Side chains at the interface of a minibinder and a phage protein

The target is a phage protein, or possibly one domain of it: MKKKFTEDQAREIGEKLGIKWDKFDVDQFRRGMDVELEHGSRDALTNVTEDDPLVTGKIALAHLNEFPDYYDRLEKMEKEAEEFWGIEELKIK

The starting minibinder has 88 residues: GNPGADDFAEVHRAAYGYGPRLGKLMHEFTPAKIAYEDLGDVEKMERFVEAALRKYFPNLPDREVRRLIRLFREGRYREMLRILREAQ

Predicted starting complex, target first:
């Protein structure tokens, strides 16, 4: 996954959103913003979301408020899916 | 909030238990939830829910998509998951 937000950009957005960095750090939030930007990029609806870092940050924050390790959980699920399908069929990403 | 709404996080976790398709669908419902609850934007919420549904369940009839959008608006996420499990 190519990085899109710097740590400084993520810190600025996170502070505008009131993040205190006590449950997750700025790099976890930055990773989350990159993930949400990539997932939002595929149609006309996502142009508005991708061009608005504050909305992108709100989505990442919502996930991190559910679980502070949300993006580790998401990565684990995606790796397990790749290993499962890669073993049983030719599933190439 | 809506005290009658299902717990989105619990339904999201259950969806991952039924496979990555439903887990990813619920992941993509989070922007719709933000649009509705934080921004008050019903039109954006409905567009995001519909886009996610058509991406992962492209063969759903329009009437089922509208039904699922209503359930999302009402916070009835467990019922949505039940319907979508049956559609898989």
């Amino acid at each position: 996954m190519k990085k899109k937000f710097t740590e400084d950009q993520a810190r600025e957005i996170g502070e505008k959103l009131g993040i205190k960095w006590d449950k997750f750090d700025v790099d976890q939030f930055r990773r989350g913003m990159d993930v949400e930007l990539e997932h939002g990029s595929r149609d006309a609806l996502t142009n508005v979301t991708e061009d608005d870092p504050l909305v992108t940050g709100k989505i990442a924050l919502a996930h991190l408020n559910e679980f502070p390790d949300y993006y580790d959980r998401l990565e684990k699920m995606e790796k397990e899916a790749e290993e499962f399908w890669g073993i049983e069929e030719l599933k190439i990403k | 909030g809506n005290p009658g709404a299902d717990d989105f996080a619990e339904v999201h976790r259950a969806a991952y238990g039924y496979g990555p398709r439903l887990g990813k669908l619920m992941h993509e419902f989070t922007p719709a939830k933000i649009a509705y609850e934080d921004l008050g934007d019903v039109e954006k919420m409905e567009r995001f829910v519909e886009a996610a549904l058509r991406k992962y369940f492209p063969n759903l009839p329009d009437r089922e998509v509208r039904r699922l959008i209503r359930l999302f608006r009402e916070g009835r996420y467990r019922e949505m998951l039940r319907i979508l499990r049956e559609a898989q």

The site is mostly helical. The binder's second helix lies across target H39, I59, H63, Y70, L74 and M77, its first helix meets target E66 and F67, and its third reaches a target loop at L45. All complexes here are modeled, and the outcomes drawn from them are predictions, not measurements. Each mutant is made from and compared with the working design, the best so far, and edits always name binder residues.

What does H27Y/P31L do to the second helix? Binder H27 hydrogen-bonds to target H39 and Y70 and touches H63 and L74, while binder P31 rests on target I59.

Prediction: The mutant is less likely to bind, by the model. No reliable placement emerges, so the two edits' effects cannot be traced or separated.

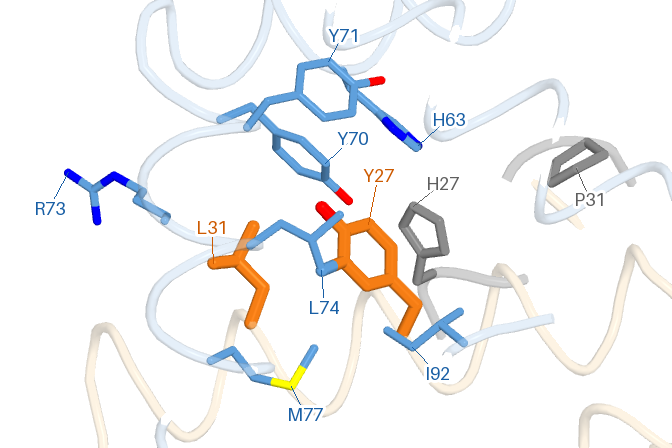
H27Y/P31L near target H63, Y70 and L74, with old side chains in gray, new ones in orange and target residues in blue. Dashes in these pictures mark polar contacts in a single prediction; the description keeps to bonds found in a majority of the models.

How does L39D/K55R fare? Binder L39, in the second helix, grazes target K58, and binder K55, in the third, sits near the like-charged target R42.

Prediction: Binding becomes less likely, and the model cannot place the binder with confidence. Losing a hydrophobic side chain while keeping a positive charge near target R42 may be a poor trade.

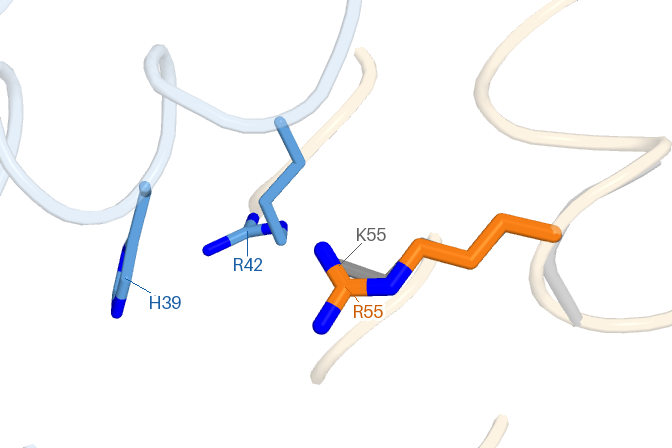
K55R laid onto the earlier design's pose, beside target H39 and R42.

What about A51K? Binder A51, in the third helix, only brushes target L45.

Prediction: This mutant is less likely to bind. Its position on the target is uncertain, leaving no contacts to explain why.

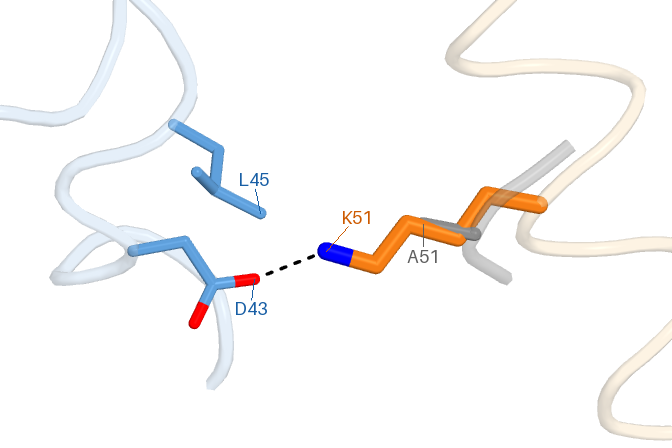
A51K with target D43 and L45.

What follows from Y16V/H27Q? Binder Y16, in the first helix, leans on target M77, and binder H27 sits among target H39, H63, Y70 and L74.

Prediction: The model rates binding as less likely and finds no dependable arrangement. Both edits remove a ring, which plausibly costs contact surface, though either could be responsible.

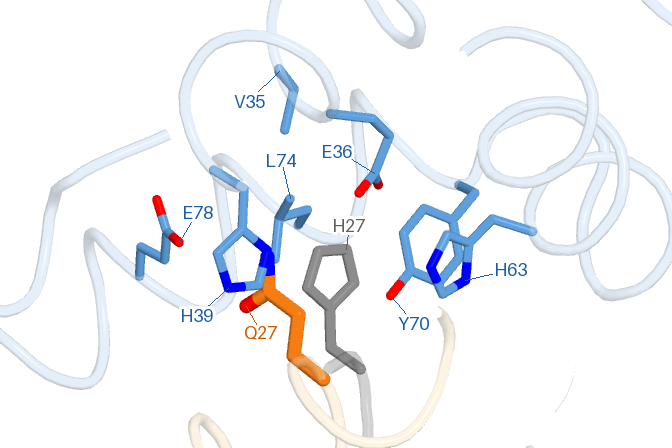
H27Q among target H39, H63, Y70 and L74.

How does K24Q compare? Binder K24, in the second helix, lies against target M77 and forms a salt bridge with E78.

Prediction: The likelihood of binding is about the same, so the starting sequence remains the working design. Binder Q24 skims target L74, M77 and E78, and binder Y16 gains a hydrogen bond to target Y70. The salt bridge appears dispensable.

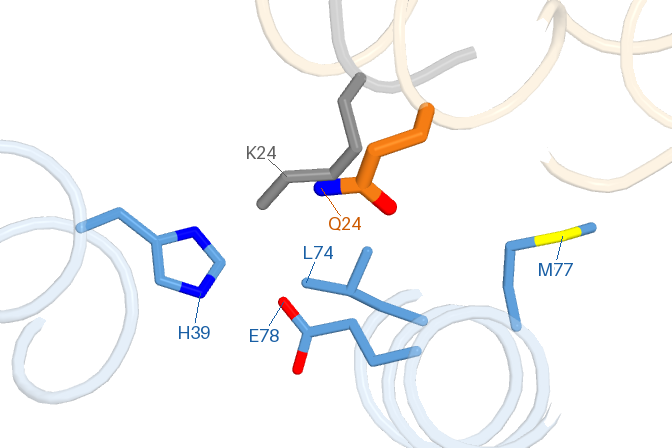
K24Q beside target L74, M77 and E78.

What is the effect of R13P/V42S? Binder R13, in the first helix, touches target F67, while binder V42, in the third, has no lasting target contact.

Prediction: The binder is less likely to bind and has no trustworthy placement. Proline lacks a backbone amide hydrogen and may disturb the first helix, but V42S could also contribute.

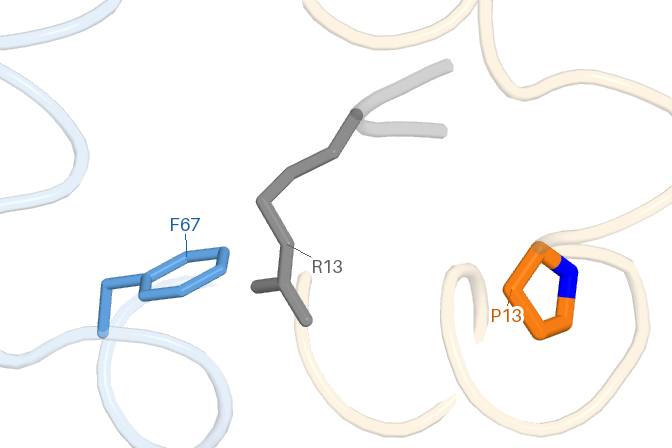
R13P laid onto the earlier design's pose, near target F67.

What happens with K24L? Binder K24 contacts target M77 and pairs its charge with E78.

Prediction: The mutant is more likely to bind and becomes the working design. Binder L24 rests against both target residues, and binder Y16 now touches and hydrogen-bonds to target Y70. K24Q gains that hydrogen bond without benefit, so leucine's nonpolar contact is the likelier explanation.

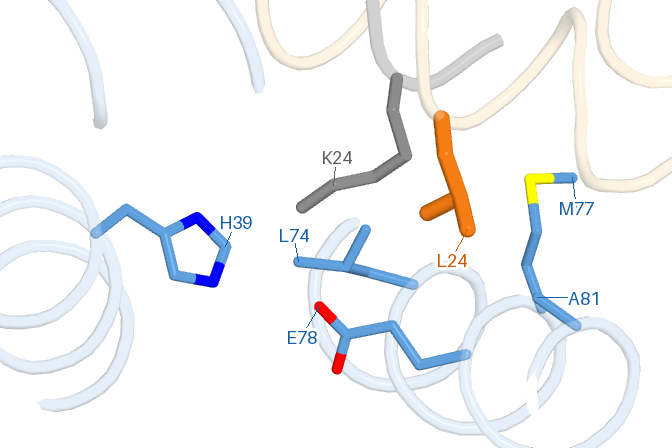
K24L with target L74, M77, E78 and A81.

Where does G23F/A51K lead? Binder G23, in the second helix, scarcely reaches target M77, and binder A51 now has no steady target partner.

Prediction: Binding is far more likely, and both edits are carried forward. Binder F23 lies against target Y70, L74 and M77, while binder K51 touches target T46 and forms a salt bridge with D43. Binder D38 pairs with target K58, though binder Y16 lets go of target Y70. The ring probably fills hydrophobic space that glycine leaves empty. A51K alone is unfavorable in the starting design, but the background differs here, so the credit cannot be divided.

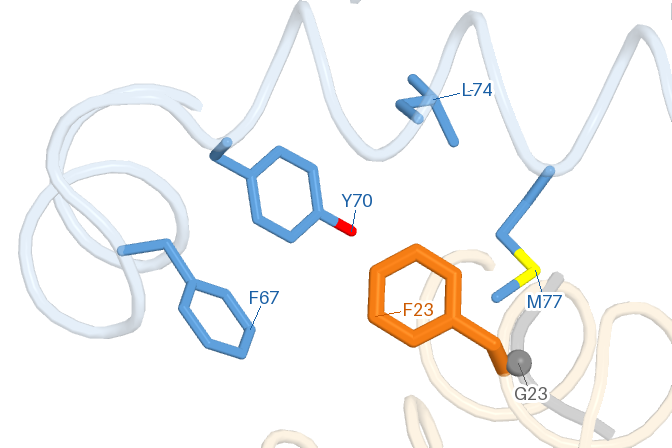
G23F among target F67, Y70, L74 and M77.

What comes of H27Y/F48V? Binder H27 still hydrogen-bonds to target H39 and Y70, and binder F48, in the third helix, contacts target T46 and V48.

Prediction: By the model, this mutant is more likely to bind, and it becomes the working design. Binder Y27 trades those hydrogen bonds for one to target E36 while still touching H39, H63, Y70 and L74. Binder V48 keeps target T46, binder A35 meets target V48, and binder K44 bonds to the backbone of target N47. Tyrosine's reach may help, as may a closer fit at the loop. The contrast with H27Y/P31L suggests that the accompanying residues matter.

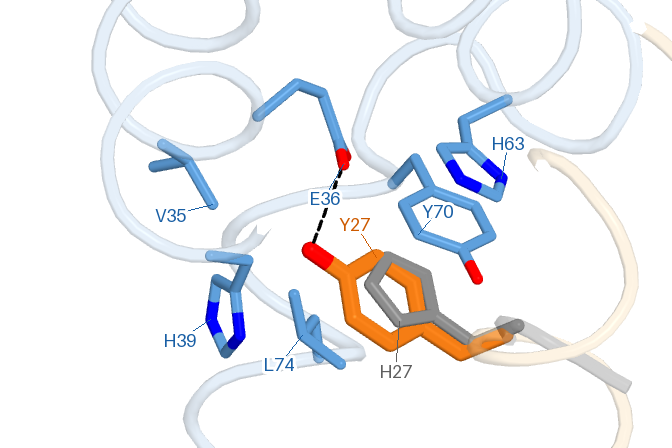
H27Y among target E36, H39, H63 and Y70.

How does F23M fare? Binder F23 sits against target Y70, L74 and M77.

Prediction: Methionine makes binding less likely. It touches the same target residues, so the contacts alone do not explain this. A flat, rigid ring may fill the space better than a flexible chain.

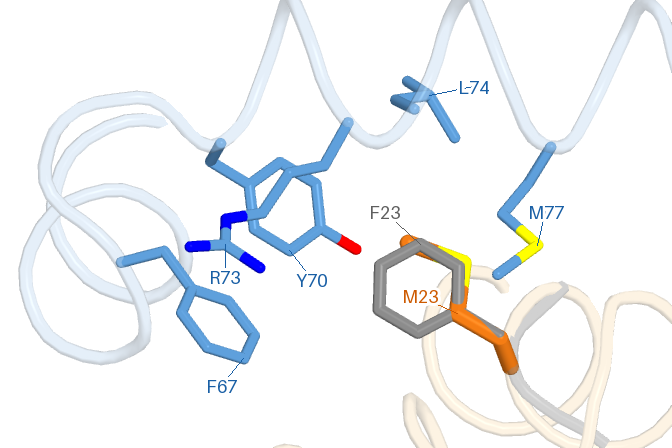
F23M beside target Y70, L74 and M77.

What does F23R/Y27E do? Both binder rings contact target Y70 and L74, and binder Y27 hydrogen-bonds to target E36.

Prediction: The mutant is far less likely to bind. Binder R23 keeps target M77 and forms a salt bridge with E80, but neither new residue reaches target L74, and binder E27 sits near the like-charged target E36. The first helix also loses contacts. Charges probably suit this largely hydrophobic patch poorly.

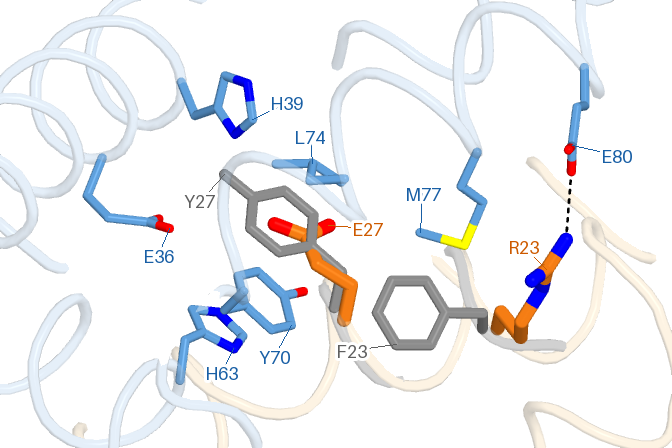
F23R/Y27E with target E36, Y70, L74, M77 and E80.

And R13Q/Y27I? Binder R13 touches target E66 and F67 and hydrogen-bonds to the backbone of N65 and E66. Binder Y27 spans target E36, H39, H63, Y70 and L74.

Prediction: The likelihood of binding falls sharply. Binder Q13 loses the bond to target N65. Binder I27 picks up target K93 but gives up E36, H39 and L74, and binder H12 parts from target Y70. Shorter side chains seem unable to sustain this network, though neither edit is tested alone.

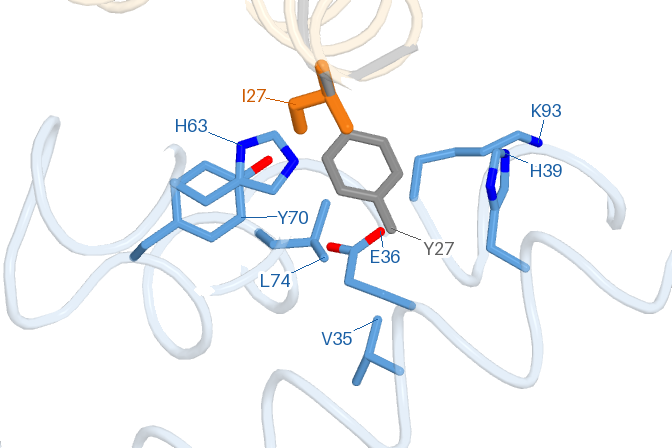
Y27I with target E36, H39, H63, Y70 and K93.

How does F8L/I34V compare? Binder F8, in the first helix, grazes target E66, and binder I34, in the second, contacts target K58 and I59.

Prediction: Binding is about as likely as before, and the working design stands. Binder L8 has no steady contact, binder V34 keeps target I59, and binder E28 gains target H39. Both edited positions seem to tolerate modest trimming.

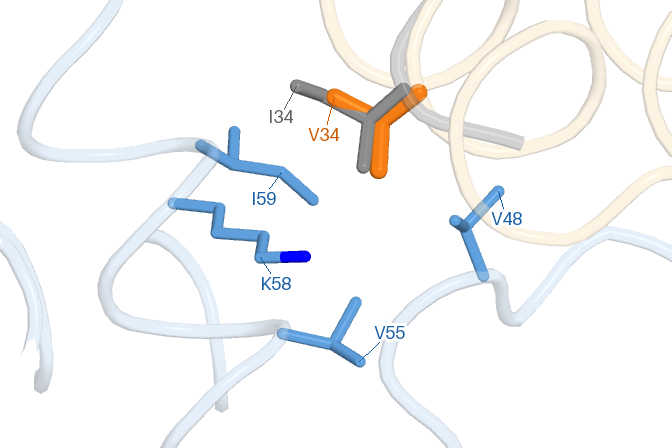
I34V near target V48, V55, K58 and I59.

What happens with T30K? Binder T30, in the second helix, rests on target H63.

Prediction: The model finds this mutant far less likely to bind. Binder K30 touches target A62 and H63 and forms a salt bridge with E66, while binder I34 loses target K58. The long side chain may crowd the facing helices, outweighing the new charge pair.

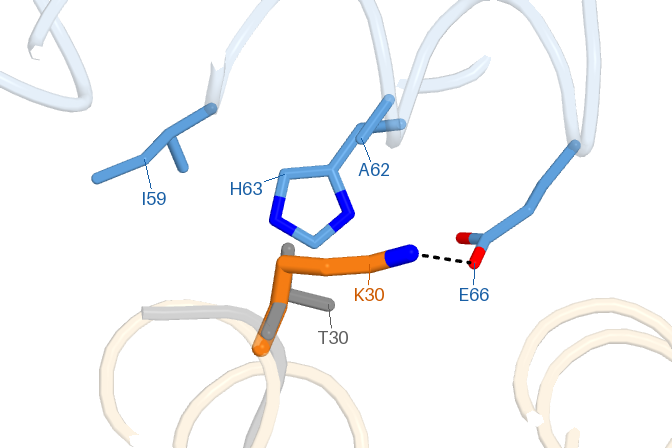
T30K beside target I59, A62, H63 and E66.

What about K44A/K55L in the third helix? Binder K44 touches target T46 and V48, bonds to the N47 backbone and pairs with E50. Binder K55 brushes target K91 and I92.

Prediction: The chance of binding is essentially unchanged, and the edits are not kept. Binder A44 loses the loop, binder L55 meets target L90, and binder Y27 moves its hydrogen bond from target E36 to E38, which also lies near binder E28. Either lysine's loop contacts add little, or other changes offset their loss.

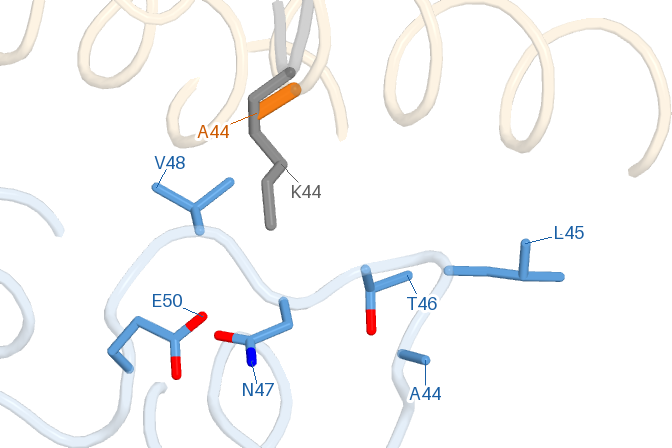
K44A with target T46, N47, V48 and E50.

What follows from Y16M/K44L? Binder Y16 lies against target F67, R73 and M77, and binder K44 engages the target loop from T46 to E50.

Prediction: This pair leaves the design far less likely to bind. Binder M16 keeps the same partners, and binder L44 touches the loop without polar bonds. Binder P20 and P31 lose target A81 and I59, respectively. Since K44A/K55L is tolerated, the missing ring is a reasonable suspect, although leucine may also fit the loop badly.

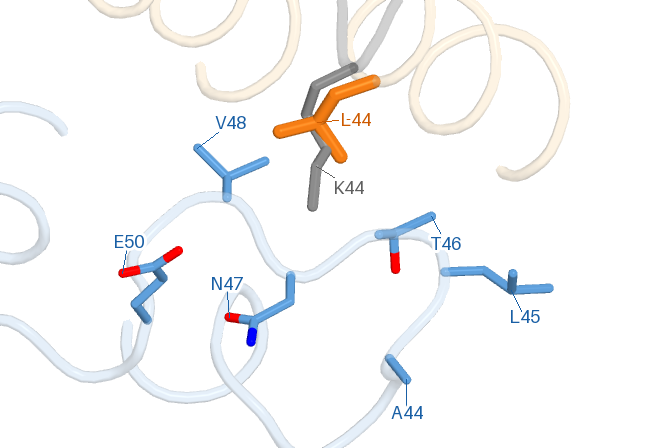
K44L beside target T46, N47, V48 and E50.

How does T30L/L39M fare? Binder T30 contacts target H63, and binder L39 contacts target V55.

Prediction: Binding is less likely. Binder L30 adds target I59 and A62, and binder M39 adds target V48, but binder P31, I34 and K51 lose target I59, K58 and T46, respectively. As with T30K, bulk at position 30 may displace neighbors, though L39M could share the blame.

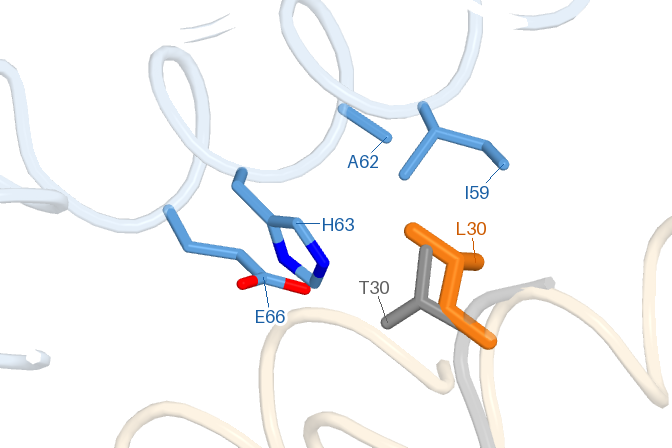
T30L among target I59, A62, H63 and E66.

The best design overall carries G23F/K24L/H27Y/F48V/A51K, has a confidently modeled interface and is predicted to be far more likely to bind than the start: GNPGADDFAEVHRAAYGYGPRLFLLMYEFTPAKIAYEDLGDVEKMERVVEKALRKYFPNLPDREVRRLIRLFREGRYREMLRILREAQ

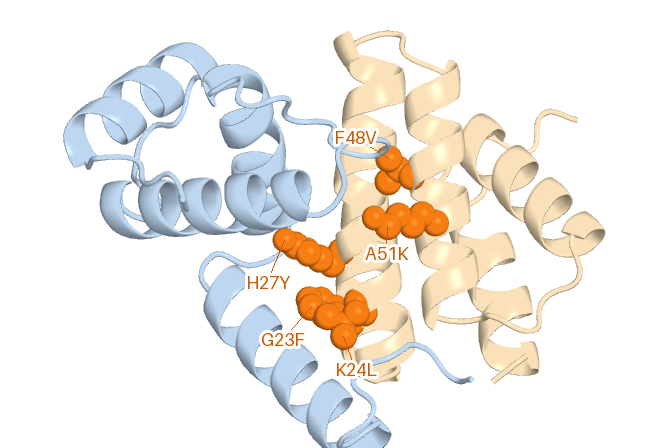
The whole final complex, with the target in pale blue, the binder in pale orange and side chains that differ from the start as orange spheres.

The predictions favor a binder whose second helix covers target Y70, L74 and M77 with aromatic and nonpolar side chains. That means phenylalanine at binder position 23, leucine at 24 and, in this setting, tyrosine at 27, where it can also hydrogen-bond to target E36. Further along, they favor a small residue such as threonine at binder position 30, against target H63, and isoleucine or valine at 34, against target I59.

On one flank, the favored design keeps binder H12, R13 and Y16 around target E66, F67 and Y70, supplying hydrogen bonds and ring surface. On the other, binder V48 and K51 meet the target loop with a compact hydrophobic group at T46 and a positive charge at D43, although neither is shown to help alone.

The predictions argue against charges at binder positions 23 and 27 together, against replacing the rings at 16, 23 or 27 with nonaromatic side chains, and against proline at 13 or bulk at 30. Several of these cautions rest on paired edits. An added salt bridge is not enough in these models when the fit around it suffers.